The target was a bacterial protein containing a HicB-like antitoxin domain, from a toxin-antitoxin system. Its binding site combined a largely hydrophobic patch of strand and loop residues with acidic side chains in nearby loops and helices.

Target sequence: MKTFGRIYRAIVEPDDPKGFVAILPAIPGLVAHGDSEETAVGLLRELLRNRLVQLEGAGQSLPEDNIQIVWDEEDEEAGAKLITVEV

The binder was a 119-residue nanobody (VHH), starting from this sequence: QVQLVESGGGLVQAGGSLRLSCTASGRTLDIYARAWFRQAPGKEREFLATVVLGLSIKYYMDSVKGRFTISRDKGKNTVYLQMDSLKPEDTAVYYCTAGSKSLRTGLYWGQGTQVTVSS

Here is the predicted structure of the unmutated complex.
């Protein structure tokens, strides 16, 4: 398994009508679904790893997660979690 | 099945401000995040900022941190990019995007709006 030694923040939230969805704010367009948080996060990690392999093979810079997080209490939704994913 | 319409672009003097808007229509309930990108002439498209709708978490790239603010109007499916202290280097076509749970990977893209900052 290829490793990059990089940490990205991910958001995991309940999916309607059931299950969970996981996304990477620093890499828009990657989304994974699972029957559990663990499954969704695991699939997201694999999508992320594959994207990084593709970028590296194309000689492109790997995206960084050096973004400032700003909370907005007005728009907070129940059930979502902010976690980290290491690849 | 998601359509995005940007507005608010135009010509502004250096040091000025501009507010871009982007309204989503169609199957908007599956949208998990909205983001802004820009592309200057002869350069690659640059990610700027995102707002994640579930937690209302916002992310900014260092190049625009402190000058640009992303926000949204939840009731109108509209996101905004407030751009302050504008520089000629900010001249670009600005695109809004949406990430949707119905897409496995990828983004919906708007048509873009031109922002020109004169010195």
């Amino acid at each position: 398994m290829k490793t990059f030694g990089r940490i990205y923040r991910a958001i995991v939230e309940p999916d309607d009508p059931k299950g969970f969805v996981a996304i990477l704010p620093a890499i828009p367009g990657l989304v994974a679904h699972g029957d559990s948080e663990e499954t969704a996060v695991g699939l997201l990690r694999e999508l992320l790893r594959n994207r990084l392999v593709q970028l590296e093979g194309a000689g492109q810079s790997l995206p960084e997660d050096n973004i400032q997080i700003v909370w907005d209490e007005e728009d907070e939704e129940a059930g979502a979690k902010l976690i980290t994913v290491e690849v | 099945q998601v359509q995005l319409v940007e507005s608010g672009g135009g010509l502004v003097q250096a040091g000025g401000s501009l507010r871009l808007s982007c309204t989503a229509s169609g199957r908007t309930l599956d949208i998990y995040a909205r983001a802004w990108f820009r592309q200057a002439p002869g350069k690659e498209r640059e990610f700027l900022a995102t707002v994640v709708l579930g937690l209302s978490i916002k992310y900014y790239m260092d190049s625009v941190k402190g000058r640009f603010t992303i926000s949204r109007d939840k009731g109108k499916n509209t996101v905004y990019l407030q751009m302050d202290s504008l520089k000629p280097e900010d001249t670009a076509v600005y695109y809004c995007t949406a990430g949707s749970k119905s897409l496995r990977t990828g983004l919906y893209w708007g048509q873009g709006t031109q922002v020109t900052v004169s010195s």

The structures and the effects of each substitution were all inferred by computation, not measured. Numbering is sequential along each chain, without an antibody scheme, and the baseline means the best design at the time.

Initially, the binder's CDR2 lay against target Ile11, Ile23 and the stretch from Ile67 to Asp75. CDR1 touched target Ile23 and Val31, CDR3 reached Asp15, Gly29 and His33, and framework side chains covered Pro28 and Ile67.

The variant carrying V52H and K101A was predicted to bind less strongly than the baseline. Binder Val52 had rested on target Ile11 and Ile23, while Lys101 had formed a salt bridge with target Asp15. No reliable pose emerged, and either a polar ring among isoleucines or the missing charge could have been responsible.

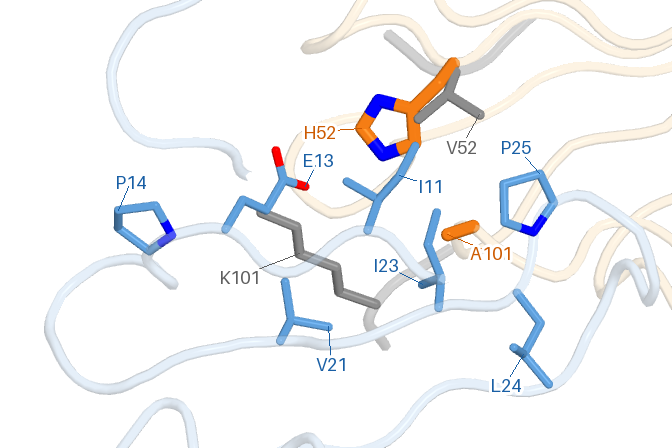
V52H and K101A laid onto the earlier pose near target Ile11, Val21 and Ile23, with old side chains gray, new ones orange and target residues blue. Dashes in these pictures mark polar contacts in a single prediction; the description keeps to bonds found in a majority of the models.

The model said Y59N with K101R weakened the interface. Binder Tyr59 had covered target Pro25, Ile67 and Ile69, a surface probably ill suited to a small polar asparagine. Arginine kept the charge at 101 but changed its shape. The binder's placement was uncertain, and the two effects could not be separated.

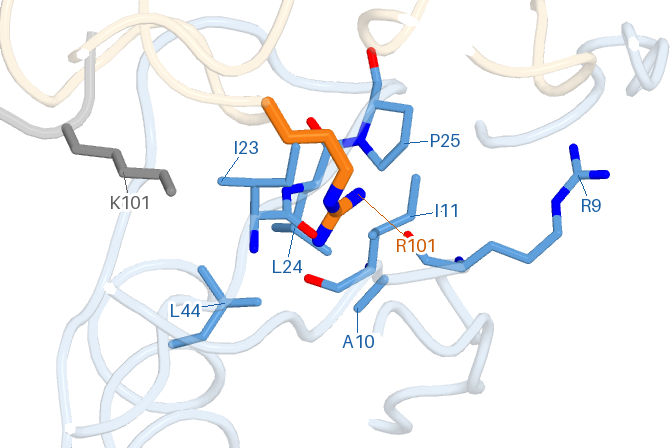
K101R laid onto the earlier pose, with target Ile11, Ile23 and Pro25.

The predicted outcome of Y32S with S56Y was a loss of binding. Binder Tyr32 had touched target Ile23 and Val31, and Ser56 had sat against target Asp72 and Asp75. With no dependable pose, lost hydrophobic contact at 32 and crowding at 56 both remained possible.

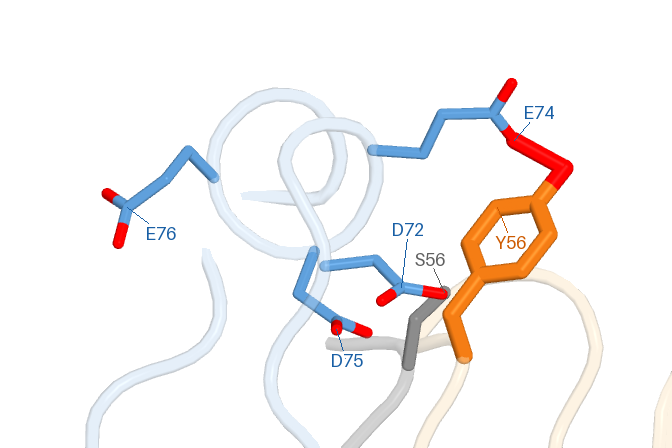
S56Y beside target Asp72, Glu74 and Asp75.

V52M in the binder was computed to weaken binding. The complex could not be modelled with confidence, which suggested that, in this background, the longer methionine did not fit where valine had met target Ile11 and Ile23.

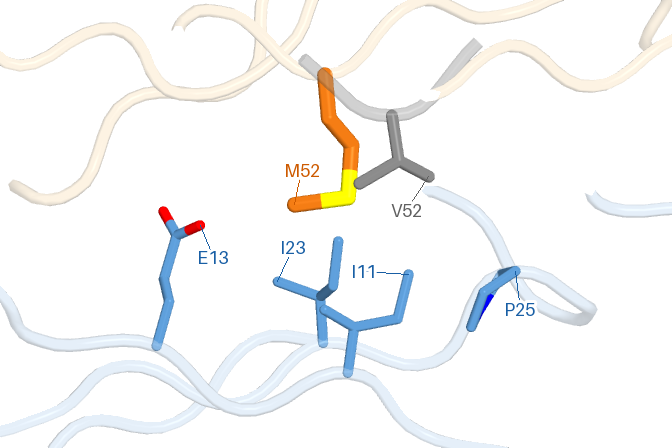
V52M with target Ile11, Glu13 and Ile23.

The Y59F variant was predicted to bind about as strongly as the baseline and was not kept. Phenylalanine retained the contacts with target Pro25, Ile67 and Ile69 and added Ile11, while binder Phe47 reached target Ala26. The ring appeared to matter more than the hydroxyl.

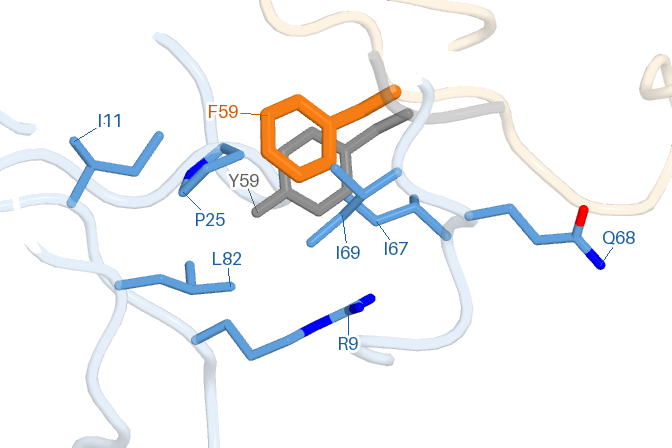
Y59F among target Ile11, Pro25, Ile67 and Ile69.

According to the model, G106A weakened the interface. Binder Gly106 had shared a backbone hydrogen bond with target Gly29, and the variant found no settled pose. So close an approach may have left no room for a methyl group, or required a backbone shape that favors glycine.

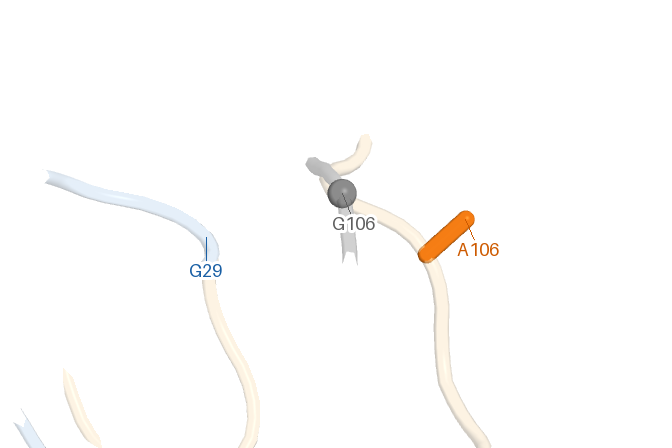
G106A laid onto the earlier pose beside target Gly29.

The computed outcome of K101R with L103R was weaker binding. Binder Leu103 had only grazed target Val31, whereas Lys101 had engaged target Asp15, Val21 and His33. This second variant with Arg101 also lacked a reliable pose, casting suspicion on that residue without isolating it.

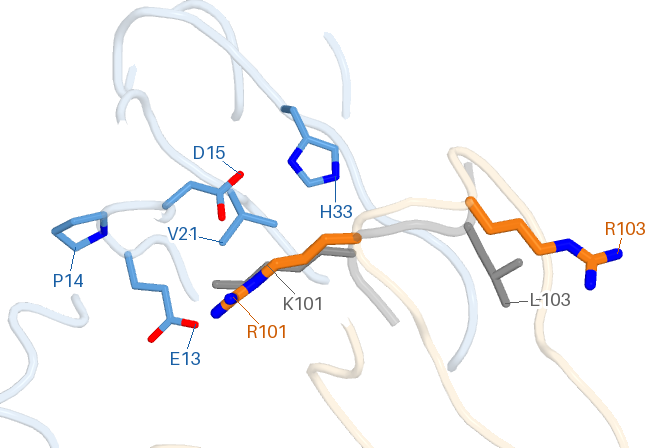
K101R and L103R with target Asp15, Val21 and His33.

Together, V52P and K58R were predicted to weaken binding. Binder Lys58 had made a backbone hydrogen bond to target Val70 and a salt bridge to Asp72. Arginine could in principle keep both, so distortion of CDR2 by proline seemed plausible, but the pose was too uncertain to tell.

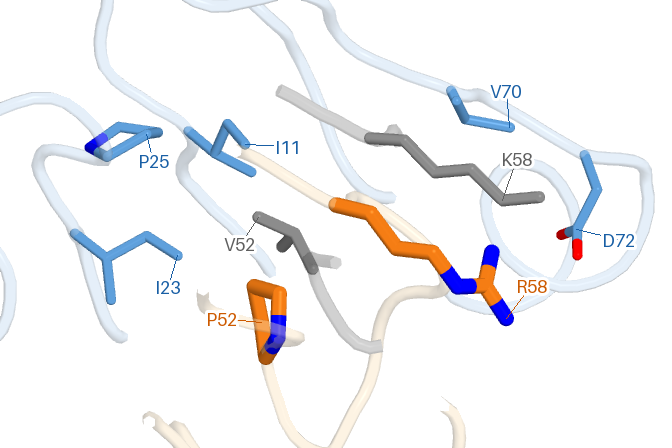
V52P and K58R with target Ile11, Ile23, Val70 and Asp72.

The Y32V variant was predicted to bind more strongly and became the baseline. Binder Val32 gave up target Ile23 but stayed on Val31, which gained a backbone hydrogen bond with binder Arg104. Removing the bulky ring may have let CDR3 settle closer while preserving a hydrophobic contact.

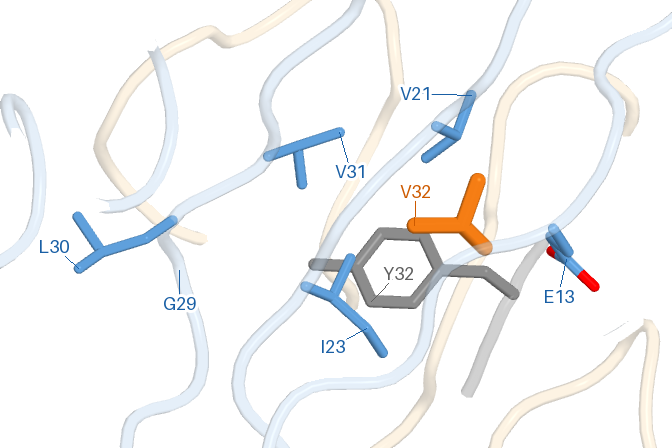
Y32V near target Val21, Ile23 and Val31.

The model said S56N with I57V weakened the interface. Binder Asn56 gained hydrogen bonds to target Asp72 and Asp75, but the shorter Val57 lost target Ile11 and Ile69, keeping only Trp71. The new polar contacts apparently did not repay the lost packing.

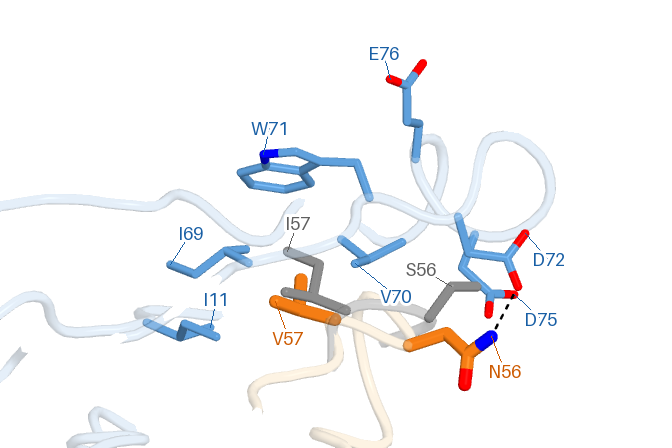
S56N and I57V with target Ile11, Trp71, Asp72 and Asp75.

The predicted outcome of G54N with R104P was a gain in binding, and both were carried forward. Binder Asn54 lay against target Glu13, which glycine had scarcely reached. Binder Pro104 kept the backbone bond to target Val31, and Thr50 gained a hydrogen bond to the backbone of target Pro25. Added contact or a stiffer CDR3 could each have helped.

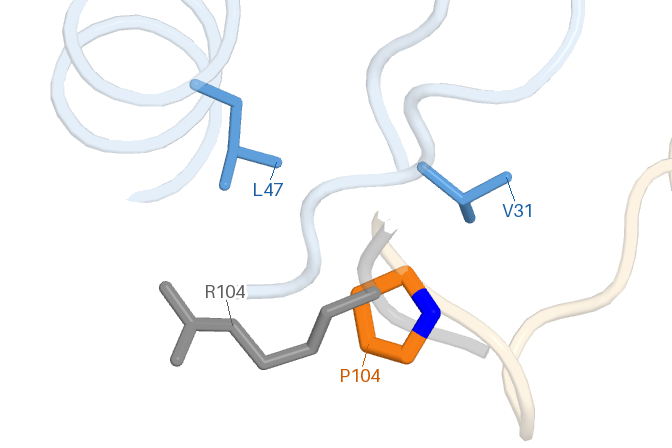
R104P with target Val31 and Leu47.

Y59W and L107I in the binder were computed to weaken binding greatly. In the baseline, binder Tyr59 had packed against target Pro25 and Ala26 and hydrogen-bonded to Asp65 and Asn66, while Leu107 had covered target Pro28 and Gly29. No credible pose remained, perhaps because tryptophan was too large or isoleucine branched too near the backbone.

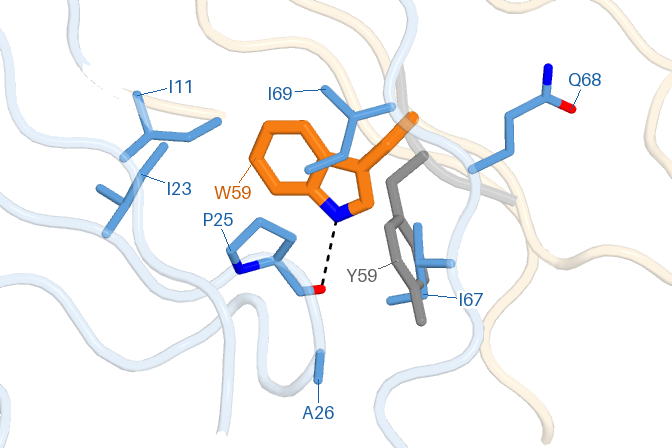
Y59W among target Pro25, Ala26, Ile67 and Ile69.

The T105D variant was expected to bind about as strongly as the baseline, so threonine stayed. Binder Asp105 kept the contact with target Leu30 and added a salt bridge to Arg51. The cost of stripping water from those charges may have cancelled the benefit.

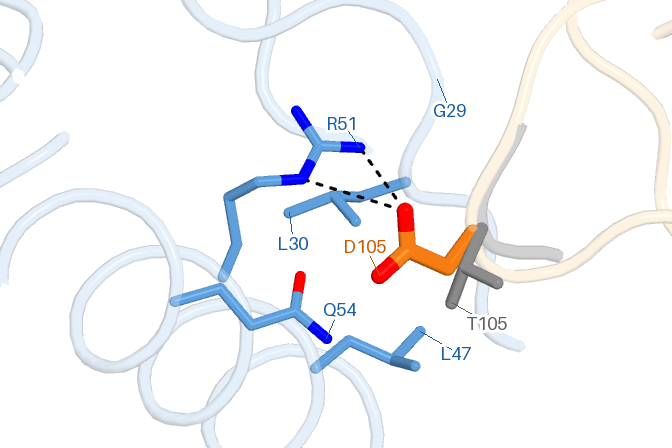
T105D beside target Leu30 and Arg51.

The model said K101E sharply weakened the interface. Binder Glu101 lost the salt bridge to target Asp15 and the packing against Val21, and merely brushed His33. Binder Asn54 and Thr105 also lost contacts. This lone substitution pointed to a need for positive charge beside target Asp15, where glutamate was probably repelled.

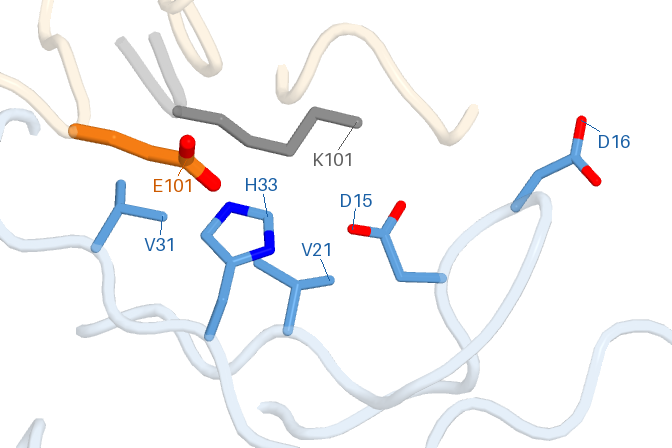
K101E near target Asp15, Asp16, Val21 and His33.

The predicted outcome of G99L was a large gain in binding, and it entered the baseline. Where glycine had hardly met target Val31, binder Leu99 packed against Ile23, Gly29 and Val31, apparently filling a hydrophobic gap. Elsewhere, binder Phe47 moved from target Ala26 to Ile67, binder Asn54 bonded to the backbone of target Pro14, and binder Thr50 lost its hydrogen bond.

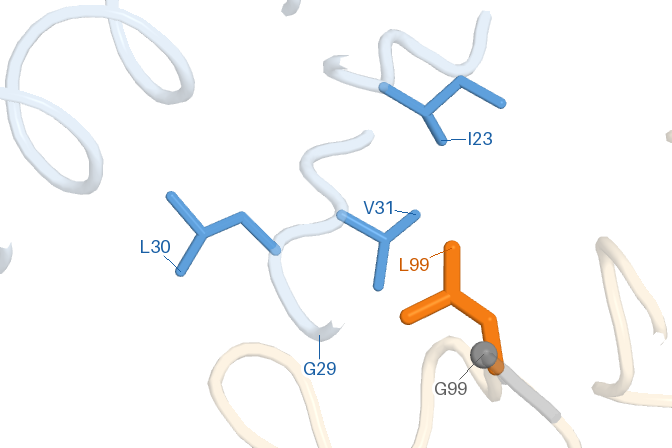
G99L with target Ile23, Gly29, Leu30 and Val31.

V52M and K58T in the binder were computed to strengthen binding, and both were kept. Binder Met52 spanned target Ile11, Glu13 and Ile23, where valine had by then touched only Ile23, and Thr58 preserved the backbone bond to target Val70. Since V52M alone had been unfavorable in the starting design, its effect probably depended on Thr58 or on the intervening substitutions.

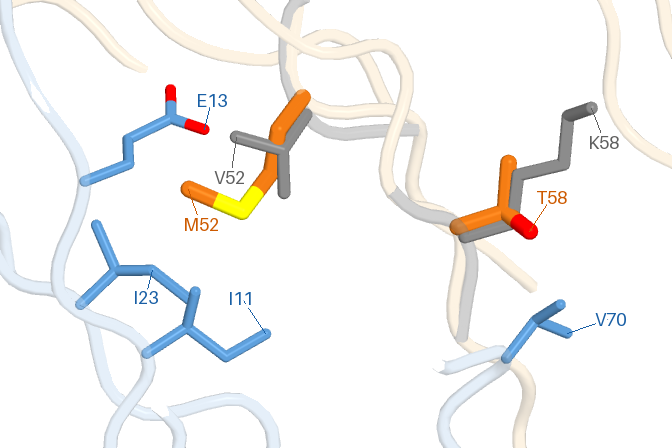
V52M and K58T with target Ile11, Glu13, Ile23 and Val70.

The L103P variant was predicted to bind about as well as the baseline and was not adopted. Binder Leu103 had only skimmed target Gly29 and Val31, and proline made no lasting contact. Losses elsewhere, including the bond from binder Pro104 to target Val31, may have been offset by gains such as a hydrogen bond from binder Asn54 to target Glu13.

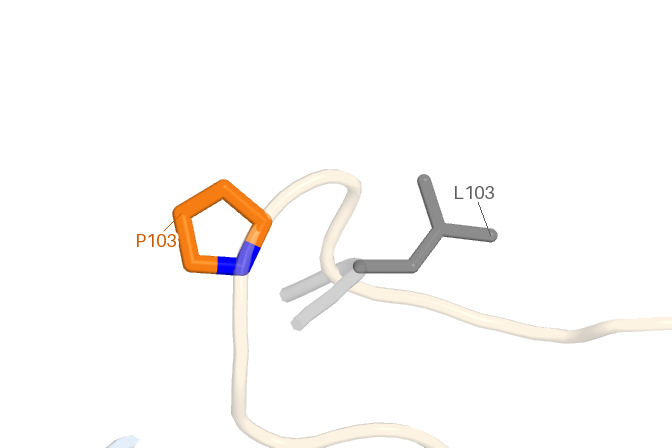
L103P, with the old binder laid onto the new pose and no target residue near enough to draw.

In the model, I57V weakened the interface. Binder Val57 still touched target Trp71 and Asp75 but no longer reached Ile11. The same contact had vanished when I57V accompanied S56N, suggesting that isoleucine's extra carbon was needed to span the gap.

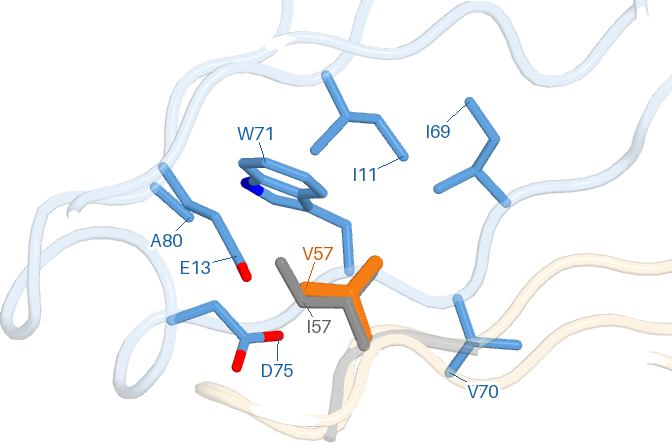
I57V with target Ile11, Trp71 and Asp75.

The computed outcome of L55I was no real change in binding, and leucine stayed. Binder Ile55 kept target Ala78, added Asp75 and Ala80, and traded packing against Glu13 for a backbone hydrogen bond to it. Binder Asn54 also gained hydrogen bonds, so the contacts did not explain the lack of improvement.

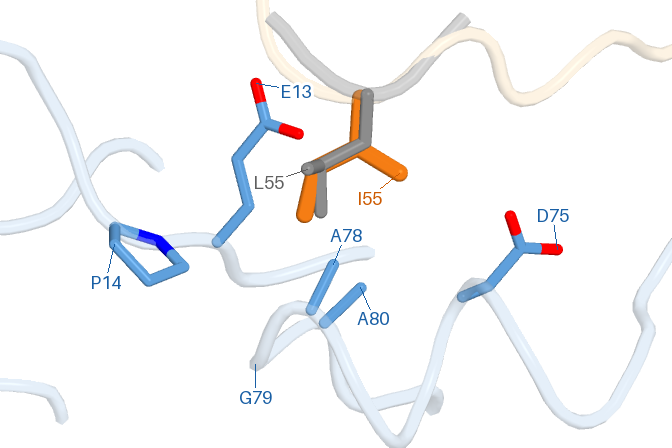
L55I among target Glu13, Asp75, Ala78 and Ala80.

The best design overall carried Y32V, V52M, G54N, K58T, G99L and R104P. It was predicted to bind far better than the starting nanobody, with a confidently modelled interface.

Final sequence: QVQLVESGGGLVQAGGSLRLSCTASGRTLDIVARAWFRQAPGKEREFLATVMLNLSITYYMDSVKGRFTISRDKGKNTVYLQMDSLKPEDTAVYYCTALSKSLPTGLYWGQGTQVTVSS

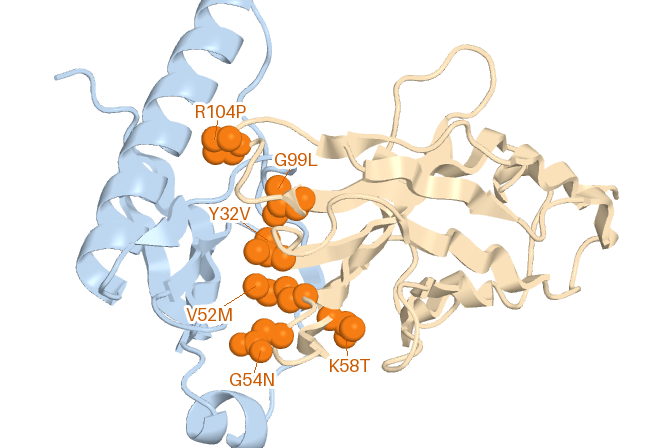
The final complex, with the target pale blue, the binder pale orange and side chains that differ from the start as orange spheres.

The predictions favored a binder that covered target Ile11, Ile23 and Val31 with well-sized hydrophobic side chains. The clearest single gains came from leucine at binder position 99 and valine in place of tyrosine at 32. Position 57 did better with isoleucine than valine, and 59 accepted tyrosine or phenylalanine. Methionine suited 52 only in the later background, alongside Thr58.

Around that core, the predictions favored binder Lys101 facing target Asp15, and backbone hydrogen bonds from binder positions 58, 104 and 106 to target Val70, Val31 and Gly29, respectively. Binder Asn54 and Pro104 were favored as a pair, while 55, 103 and 105 tolerated the substitutions tried singly, without gain. The clearest things to avoid were a negative charge at 101, shortening 57 and replacing Gly106 with alanine. Histidine or proline at 52, asparagine or tryptophan at 59, and alanine or arginine at 101 were also suspect, although each was tried only alongside another substitution.